# Editing a nanobody against a bacterial DUF2958 protein

The target is a bacterial protein containing a DUF2958 domain, and the sequence here may be just one domain of it. The site spans several strands, a loop and a short helical stretch, mixing acidic side chains with hydrophobic ones.

Target sequence: MGSQEECEDPILHVKFFTPDGGWTWYVVEGEPLPDRDYLFYGYVIGAEPEWGNFTLSELQSVRGKFNLPVERELWFEPTPFSVIEKRGY

The binder is a 125-residue nanobody, whose variable loops are called CDR1, CDR2 and CDR3.

Starting binder: QVQLVESGGGVVQPGRSLRLSCAASGSTLNNYLMGWYRQAPGKQRELVASIIVRIDRTNYADSVKGRFTISRDNSKNTMYLQMNSLKPEDTAVYYCYALRLFSPSPPSPRGARYWGQGTQVTVSS

In silico complex, binder last:
């Protein structure tokens, strides 16, 4: 076992994706905002992979090439970031 | 780096109005969640109104909905909170707040959060 668990290898709890646009958002943590919105922090794979904040309402505003909305991956299980980083997605 | 300066606080009677201003400098705010938090003595800081600038989405806490309105003036890089029908329970220090949201260009920020110094609002008869 010997590998160090770092604070930079957080657990990803939720996955959102564009069915028609090649973007993926992984959620590490979140907090509610007023008016049924949420603030998320996580890992976003689009043009380049980046860490950042995003909101549920932003995700709801996104449409891909065929005007399809963002979807939540229903069967996504909590996954360490390092697992995703090795896969590239 | 973003700097936020609040103004417009004061002492008013119940039922009256105040308009808070938050002047931002150091960056354009298109990729930000902007908002107003308040903190009454002995209570936790709470978000009362916010705007997601890029998509023009506003959010309000139930306790202020219908009475408070958040808005922006892009030419002045300034956010406002119009507070109508003020109640004694609105008494608090109000803080301007900015949080960098993900942007595809330029690279994502490092979760920078910015706070103003606060402005006191007191509603008392």
């Amino acid at each position: 076992m010997g590998s160090q668990e770092e604070c930079e290898d957080p657990i990803l709890h939720v996955k959102f994706f564009t069915p028609d646009g090649g973007w993926t958002w992984y959620v590490v943590e979140g907090e509610p905002l007023p008016d049924r919105d949420y603030l998320f922090y996580g890992y976003v794979i689009g043009a380049e992979p980046e860490w950042g904040n995003f909101t549920l309402s932003e995700l709801q505003s996104v449409r891909g090439k065929f005007n399809l909305p963002v979807e939540r991956e229903l069967w996504f299980e909590p996954t360490p970031f390092s697992v995703i980083e090795k896969r590239g997605y | 780096q973003v700097q936020l300066v609040e103004s417009g606080g004061g002492v008013v009677q119940p039922g009256r109005s105040l308009r808070l201003s938050c002047a931002a400098s150091g960056s354009t705010l298109n990729n930000y969640l902007m908002g107003w938090y308040r903190q009454a003595p002995g209570k936790q800081r709470e978000l009362v109104a916010s705007i997601i600038v890029r998509i023009d989405r506003t959010n309000y806490a139930d306790s202020v909905k219908g009475r408070f309105t958040i808005s922006r003036d892009n030419s002045k890089n300034t956010m406002y909170l119009q507070m109508n029908s003020l109640k004694p329970e609105d008494t608090a220090v109000y803080y301007c707040y900015a949080l960098r949201l993900f942007s595809p260009s330029p690279p994502s920020p490092r979760g920078a959060r910015y706070w103003g110094q606060g402005t006191q609002v007191t509603v008392s008869s």

Residues are numbered sequentially along each chain, not by an antibody scheme. Every structure and outcome here is a computed prediction, untested by experiment. Each candidate is built from the current lead, initially the starting binder, and compared with it.

1. What happens with I to T at position 52 and F to L at position 102? In CDR2, I52 rests against the target's T55 and E58. In CDR3, F102 touches the target's W23, V44 and E50 and pairs backbones with N53. Predicted binding is improved, and both edits are kept. T52 retains E58, L102 trades W23 for G52, and the binder's L33 gains contact with the target's L39. Smaller side chains may let the surfaces settle closer, though neither edit can be credited alone.

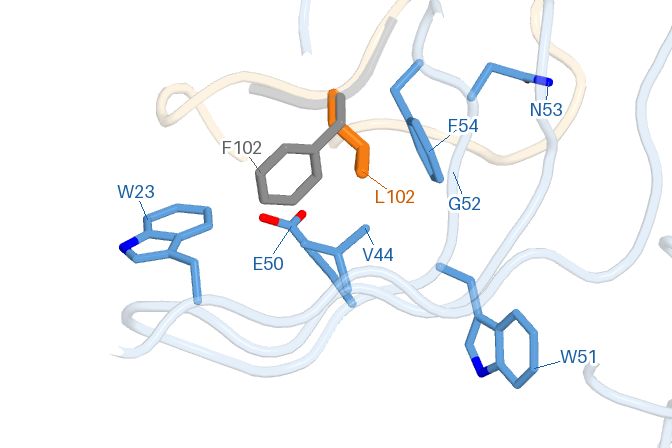
F to L at position 102 beside the target's W23, V44, E50 and N53, with the old side chain gray, the new one orange and target residues blue. Only one of the repeated predictions is pictured each time, with dashes for its possible hydrogen bonds; a bond that most other predictions lack is treated as absent in the text.

2. Does P to E at position 106 matter? This CDR3 proline has no lasting contact with the target. The calculation favors the edit, and it joins the current lead. E106 only grazes the target's E50, another acid, so the contacts do not explain the gain.

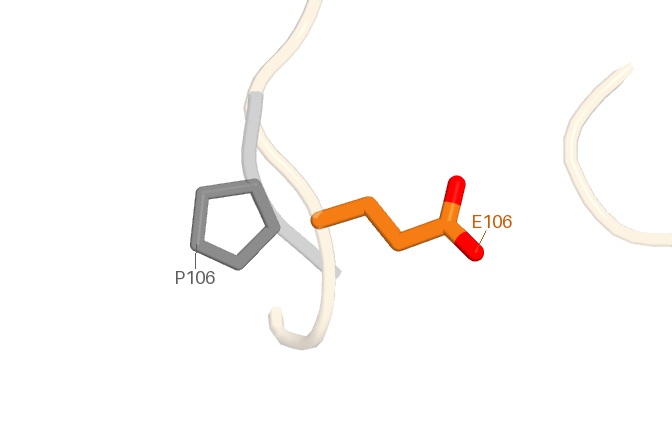
P to E at position 106, with no target residue near enough to draw.

3. How does CDR3 take L to T at positions 99 and 101, plus S to N at position 103? L99 lies against the target's L39 and N53, L101 meets N53 and T55, and S103 brushes E50. The set is predicted to be strongly deleterious and is dropped. T99 hydrogen-bonds to N53 but loses L39, T101 hydrogen-bonds to E58, and N103 has no steady partner. The new polar bonds may be poor compensation for lost hydrophobic packing.

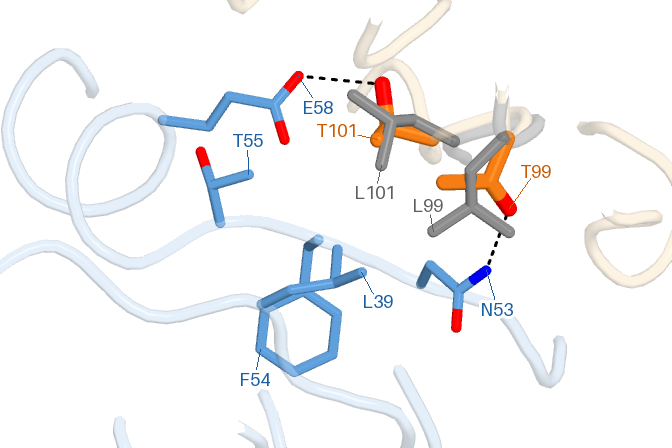
L to T at positions 99 and 101, with the target's L39, N53, F54, T55 and E58.

4. What about L to H at position 102? The leucine sits against the target's V44, E50 and G52, its backbone bonded to that of N53. The edit is expected to enhance affinity and is carried forward. Histidine keeps those contacts and adds a hydrogen bond to E50, a plausible source of the gain. The binder's R100, S105 and P107 also pick up contacts, while L101 leaves the target's T55.

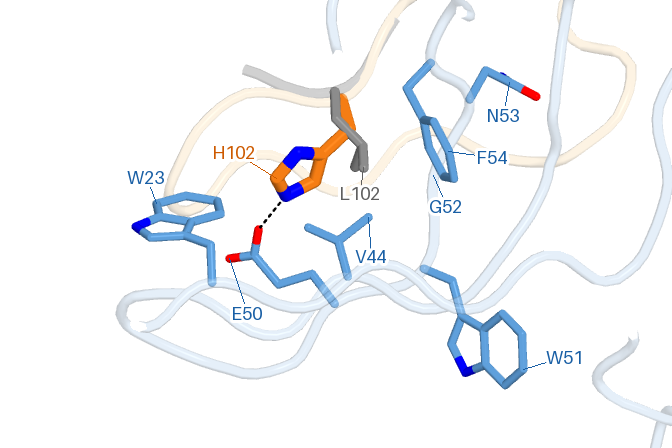
L to H at position 102 among the target's V44, E50, G52 and N53.

5. What does L to A at position 99 do? The leucine's partners are the target's L39 and N53. Predicted binding is sharply reduced, so the current lead stands. Alanine scarcely reaches either residue, and the binder's L33 also loses the target's L39. Despite new contacts elsewhere, a lone methyl group seems too small for this hydrophobic patch.

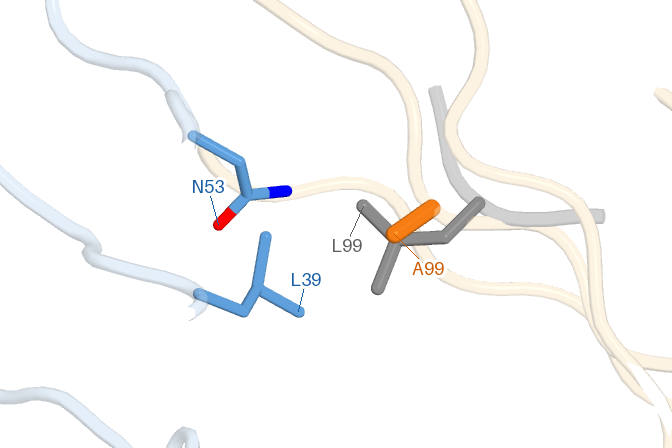
L to A at position 99, with the target's L39 and N53.

6. How do R to S at position 54 and R to G at position 110 fare? R54 in CDR2 forms a salt bridge with the target's E58, while R110 in CDR3 forms one with E29 and leans on Y41. The calculation strongly disfavors the pair, which is set aside. S54 hardly meets E58, and G110 instead pairs backbones with the target's W51. Losing positive charges that complement an acidic surface probably hurts, but their shares cannot be separated.

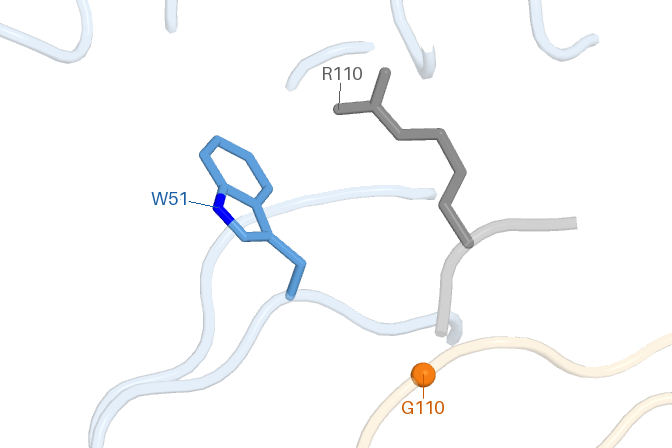
R to G at position 110 near the target's W51, with the earlier binder overlaid on the new pose.

7. What follows from I to W at position 55 and S to G at position 108? I55 in CDR2 lies along the target's helical S57, E58 and S61. S108 in CDR3 hydrogen-bonds to the target's N53 and W51. The combination is expected to reduce affinity greatly and is not kept. No reliable bound arrangement emerges, so there are no new contacts to read. Tryptophan might crowd the helix, or glycine might loosen the loop.

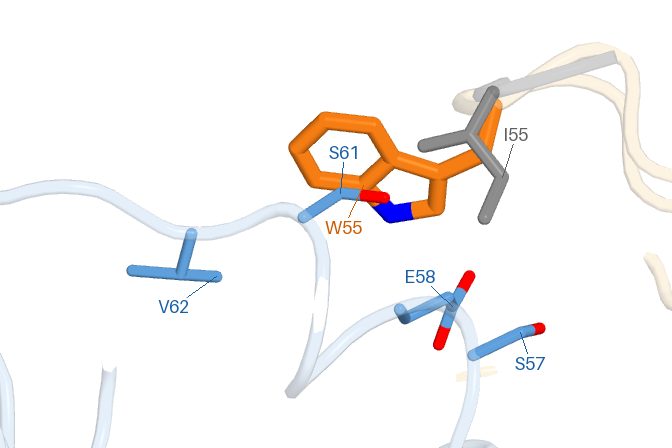
I to W at position 55, with the target's S57, E58, S61 and V62.

8. Now consider L to V at position 99, H to L at position 102 and P to G at position 104: how does CDR3 respond? L99 touches the target's L39 and N53, H102 meets V44, E50, G52 and N53, and P104 skims W23 and E50. Together the edits are predicted to be beneficial, and all enter the current lead. Valine holds both of L99's partners, L102 gives up the hydrogen bond to E50, and G104 only grazes E50. The binder's L101 regains the target's T55, and S108 settles against G52 while releasing W51. Glycine may let the loop refit, but no edit is isolated. Histidine's extra bond appears dispensable in this setting.

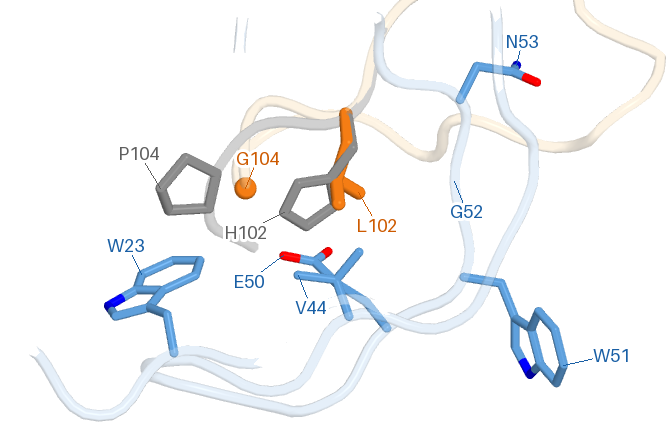
H to L at position 102 and P to G at position 104, with the target's W23, V44, E50 and N53.

9. What is the effect of L to N at position 33? This CDR1 leucine nestles against the target's own L33 and L39. The edit is strongly disfavored by the calculation and is discarded. The model cannot place the binder with confidence, suggesting that a polar amide is a poor substitute in this cluster of leucines.

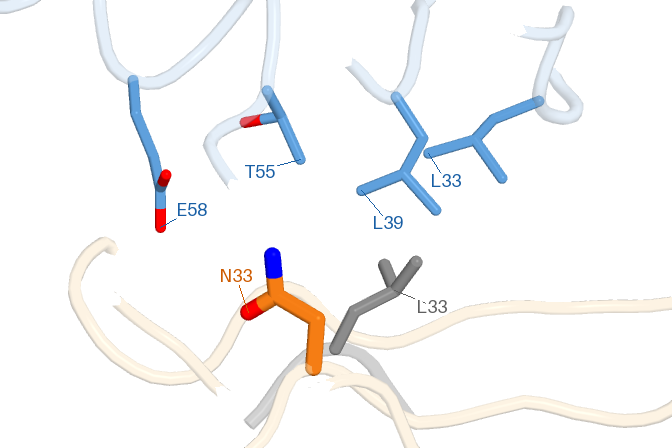
L to N at binder position 33, with the target's L33, L39, T55 and E58.

10. Does T to R at position 58 make a difference? The CDR2 threonine just brushes the target's D35. Predicted binding is essentially unchanged, and the current lead keeps threonine. Arginine also only brushes D35 and forms no salt bridge, so being near an acid is apparently not enough.

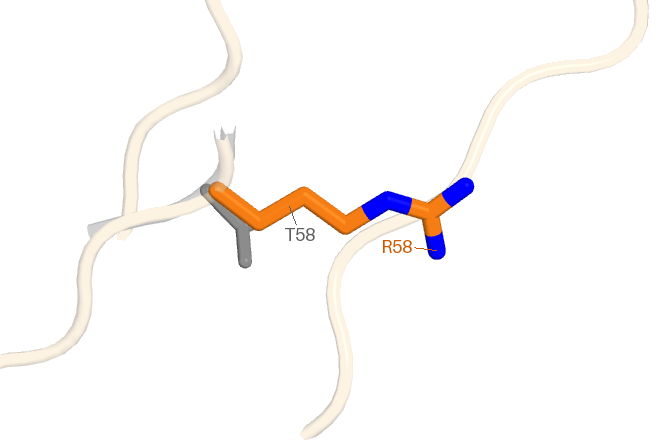
T to R at binder position 58, with no target residue within drawing range.

11. What comes of I to Y at position 55, R to I at position 100 and L to H at position 101? I55 contacts the target's S57 and E58, the backbone of R100 bonds to N53, and L101 rests on N53 and T55. A large loss of affinity is predicted, and the edits go no further. The binder's placement becomes uncertain, leaving the cause open. An aromatic ring at 55 and a polar residue at 101 both echo earlier disfavored candidates.

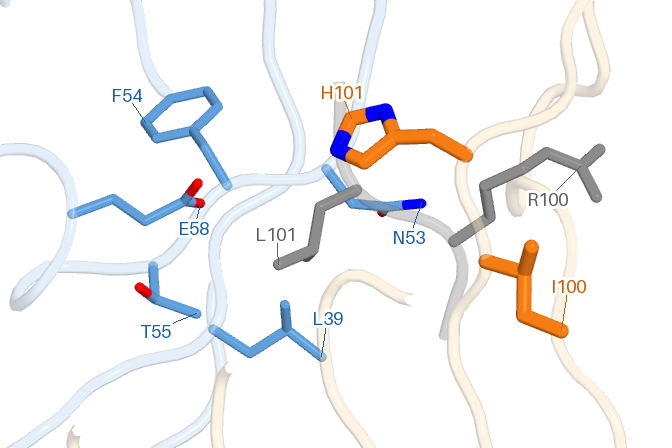
R to I at position 100 and L to H at position 101, overlaid on the earlier design's pose near the target's L39, N53 and T55.

12. How about I to Q at position 55 with R to N at position 110? I55 sits on the target's S57 and E58, and R110 engages E29 and Y41. This candidate is predicted to be highly deleterious, leaving the current lead in place. Q55 hydrogen-bonds to the target's S61 and N110 to Y41, but the E29 salt bridge disappears. The binder's R57 also loses its bond to D35, and S108 loses part of its hold. Neutral amides seem unable to replace what is removed.

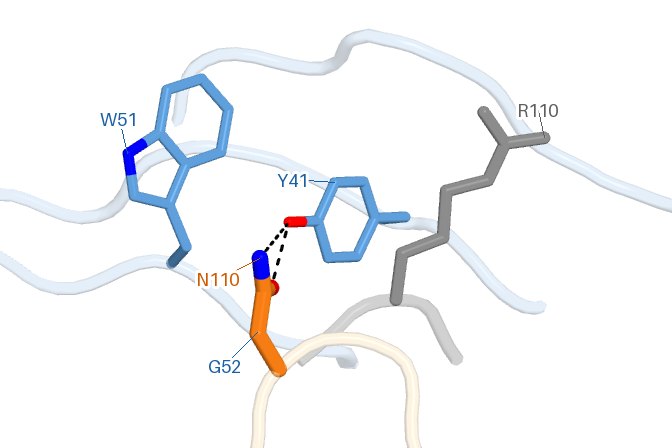
R to N at position 110 by the target's Y41, W51 and G52, with the earlier binder overlaid on the new pose.

13. What does S to L at position 108 bring? The serine touches the target's G52 and hydrogen-bonds to N53, including its backbone. Predicted binding is reduced, so serine stays. Leucine finds no stable contact, the binder's P109 loses its backbone bond to N53, and R110 parts from E29. The small hydroxyl side chain probably anchors this stretch of CDR3.

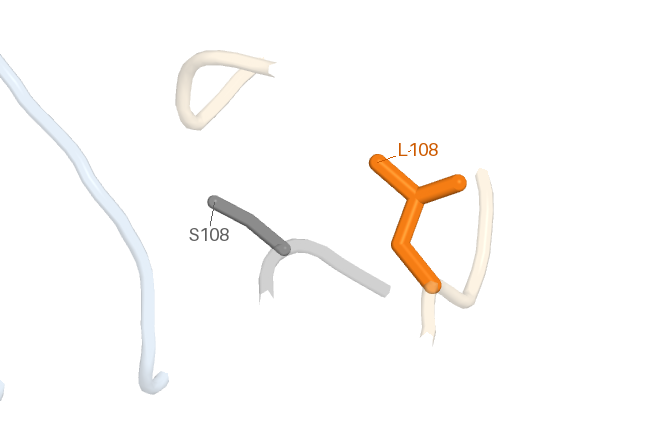
S to L at position 108, with the earlier binder overlaid on the new pose and no target residue close enough to show.

14. And S to D at position 108 with R to Q at position 110? S108 holds the target's G52 and N53, while R110 holds E29 and Y41. The calculation disfavors this pair, and it is not adopted. D108 keeps G52 and a bond to N53 but misses that residue's backbone, and Q110 has no lasting partner. Adding an acid while removing a base likely suits this acidic target poorly.

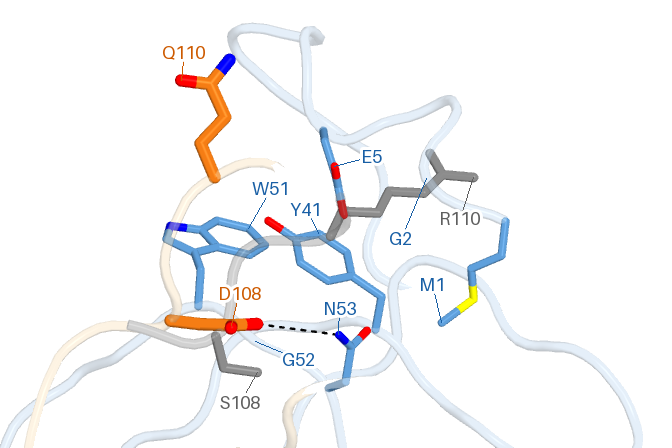
S to D at position 108 and R to Q at position 110, with the target's E5, Y41, W51, G52 and N53.

15. Where do N to Y at position 59 and R to N at position 100 lead? N59 in CDR2 touches the target's P34 and D35 and hydrogen-bonds to D37, while R100 bonds to N53 through its backbone. Expected affinity falls steeply, and neither edit is retained. Both hydrogen bonds survive, and Y59 reaches the target's L33. However, the binder's T52 and I55 lose contact with the helix, so the larger tyrosine may be levering CDR2 away, although it is not tested alone.

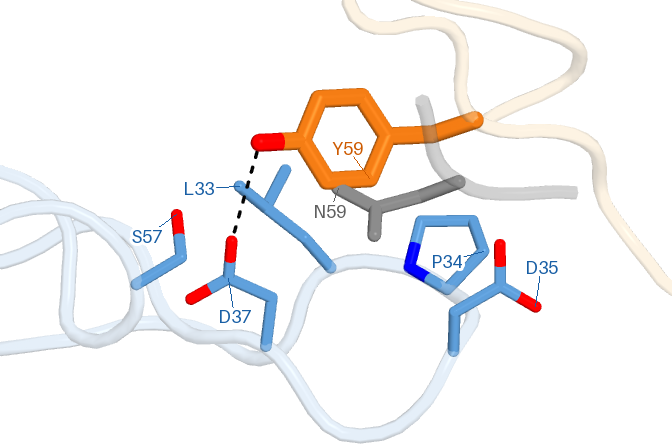
N to Y at position 59, with the target's L33, P34, D35 and D37.

16. Does T to V at position 52 shift anything? The threonine rests against the target's E58. The edit is predicted to be neutral, and threonine remains. Valine, similar in shape, keeps E58 and adds T55, suggesting that the hydroxyl contributes little here.

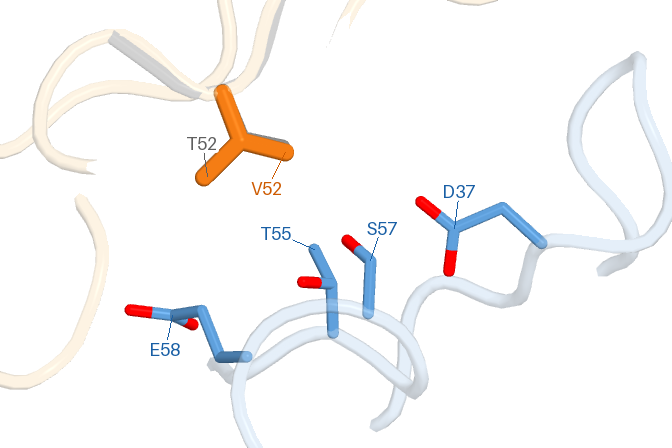
T to V at position 52, with the target's T55, S57 and E58.

17. What results from Y to V at position 97, L to F at position 102 and R to N at position 110? In CDR3, Y97 grazes the target's E31, L102 meets V44, E50, G52 and N53, and R110 contacts E29 and Y41. The trio is expected to reduce affinity and is left behind. V97 makes no steady contact, F102 trades G52 for W23, and N110 keeps Y41 but not E29. The binder's S108 also lets go of G52 and N53. Losing that anchor and the salt bridge could account for the decline.

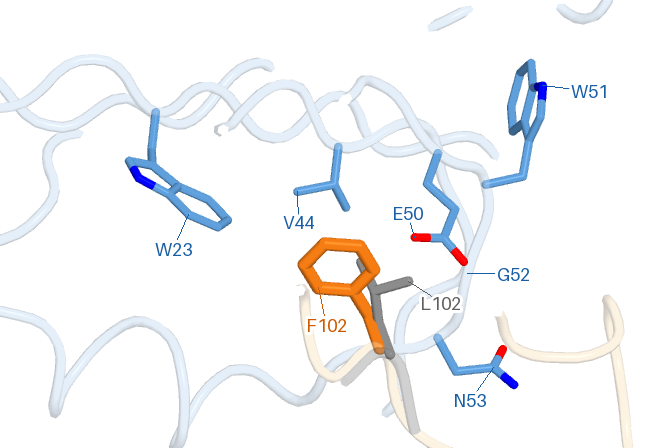
L to F at position 102, with the target's W23, V44, E50, G52 and N53.

18. How does R to K at position 113 compare? This CDR3 arginine forms a salt bridge with the target's E31. Predicted binding is about the same, so the current lead is unchanged. Lysine keeps the charge but only just reaches E31, which suggests that this particular bridge adds little.

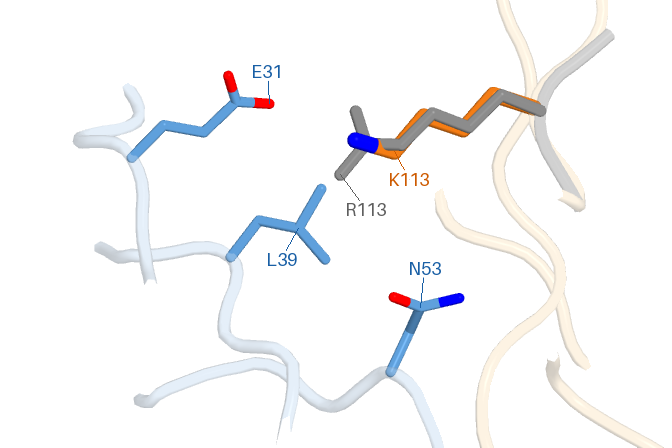
R to K at position 113, with the target's E31, L39 and N53.

The best design overall is candidate 8, which the calculation favors over the start by a wide margin and models with a confident interface. It carries I to T at position 52, L to V at position 99, F to L at position 102, P to G at position 104 and P to E at position 106.

Final binder: QVQLVESGGGVVQPGRSLRLSCAASGSTLNNYLMGWYRQAPGKQRELVASITVRIDRTNYADSVKGRFTISRDNSKNTMYLQMNSLKPEDTAVYYCYAVRLLSGSEPSPRGARYWGQGTQVTVSS

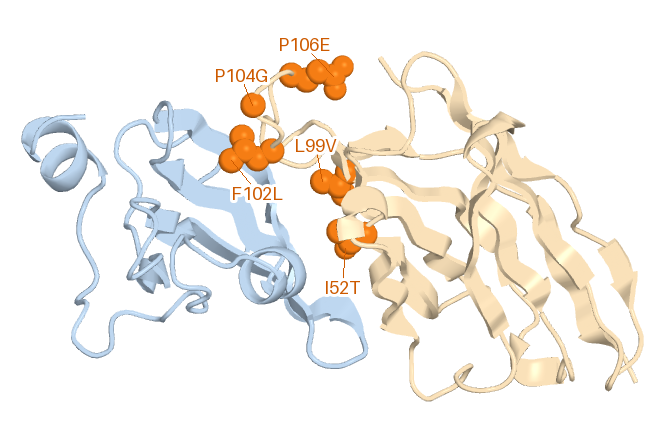
The whole final complex, with the target pale blue, the binder pale orange and side chains that differ from the start as orange spheres.

So what does this target want? The predictions favor hydrophobic cover for its L39, supplied by leucine at binder position 33 and leucine or valine at 99. They also favor a CDR3 fastened to the target's N53, through the backbone at 100, 102 and 109 and a serine at 108. Leucine or histidine suits 102, and glutamate is preferred to proline at 106, for reasons the contacts leave unclear.

Around that core, the favored designs keep R54 and R110 opposite the target's E58 and E29, I55 against the helix, L101 on N53 and T55, and N59 by D37, though the evidence for these comes from combined edits. The binder's R57, Y60 and K65 hold the target's D35 throughout the favored start-to-finish comparison but are never edited. Positions 52, 58 and 113 tolerate the substitutions tried.

The predictions argue against asparagine at 33, alanine at 99 and leucine at 108. With less certainty, they discourage large aromatics at 55 or 59, polar residues at 99 or 101, and giving up the arginines at 54 and 110.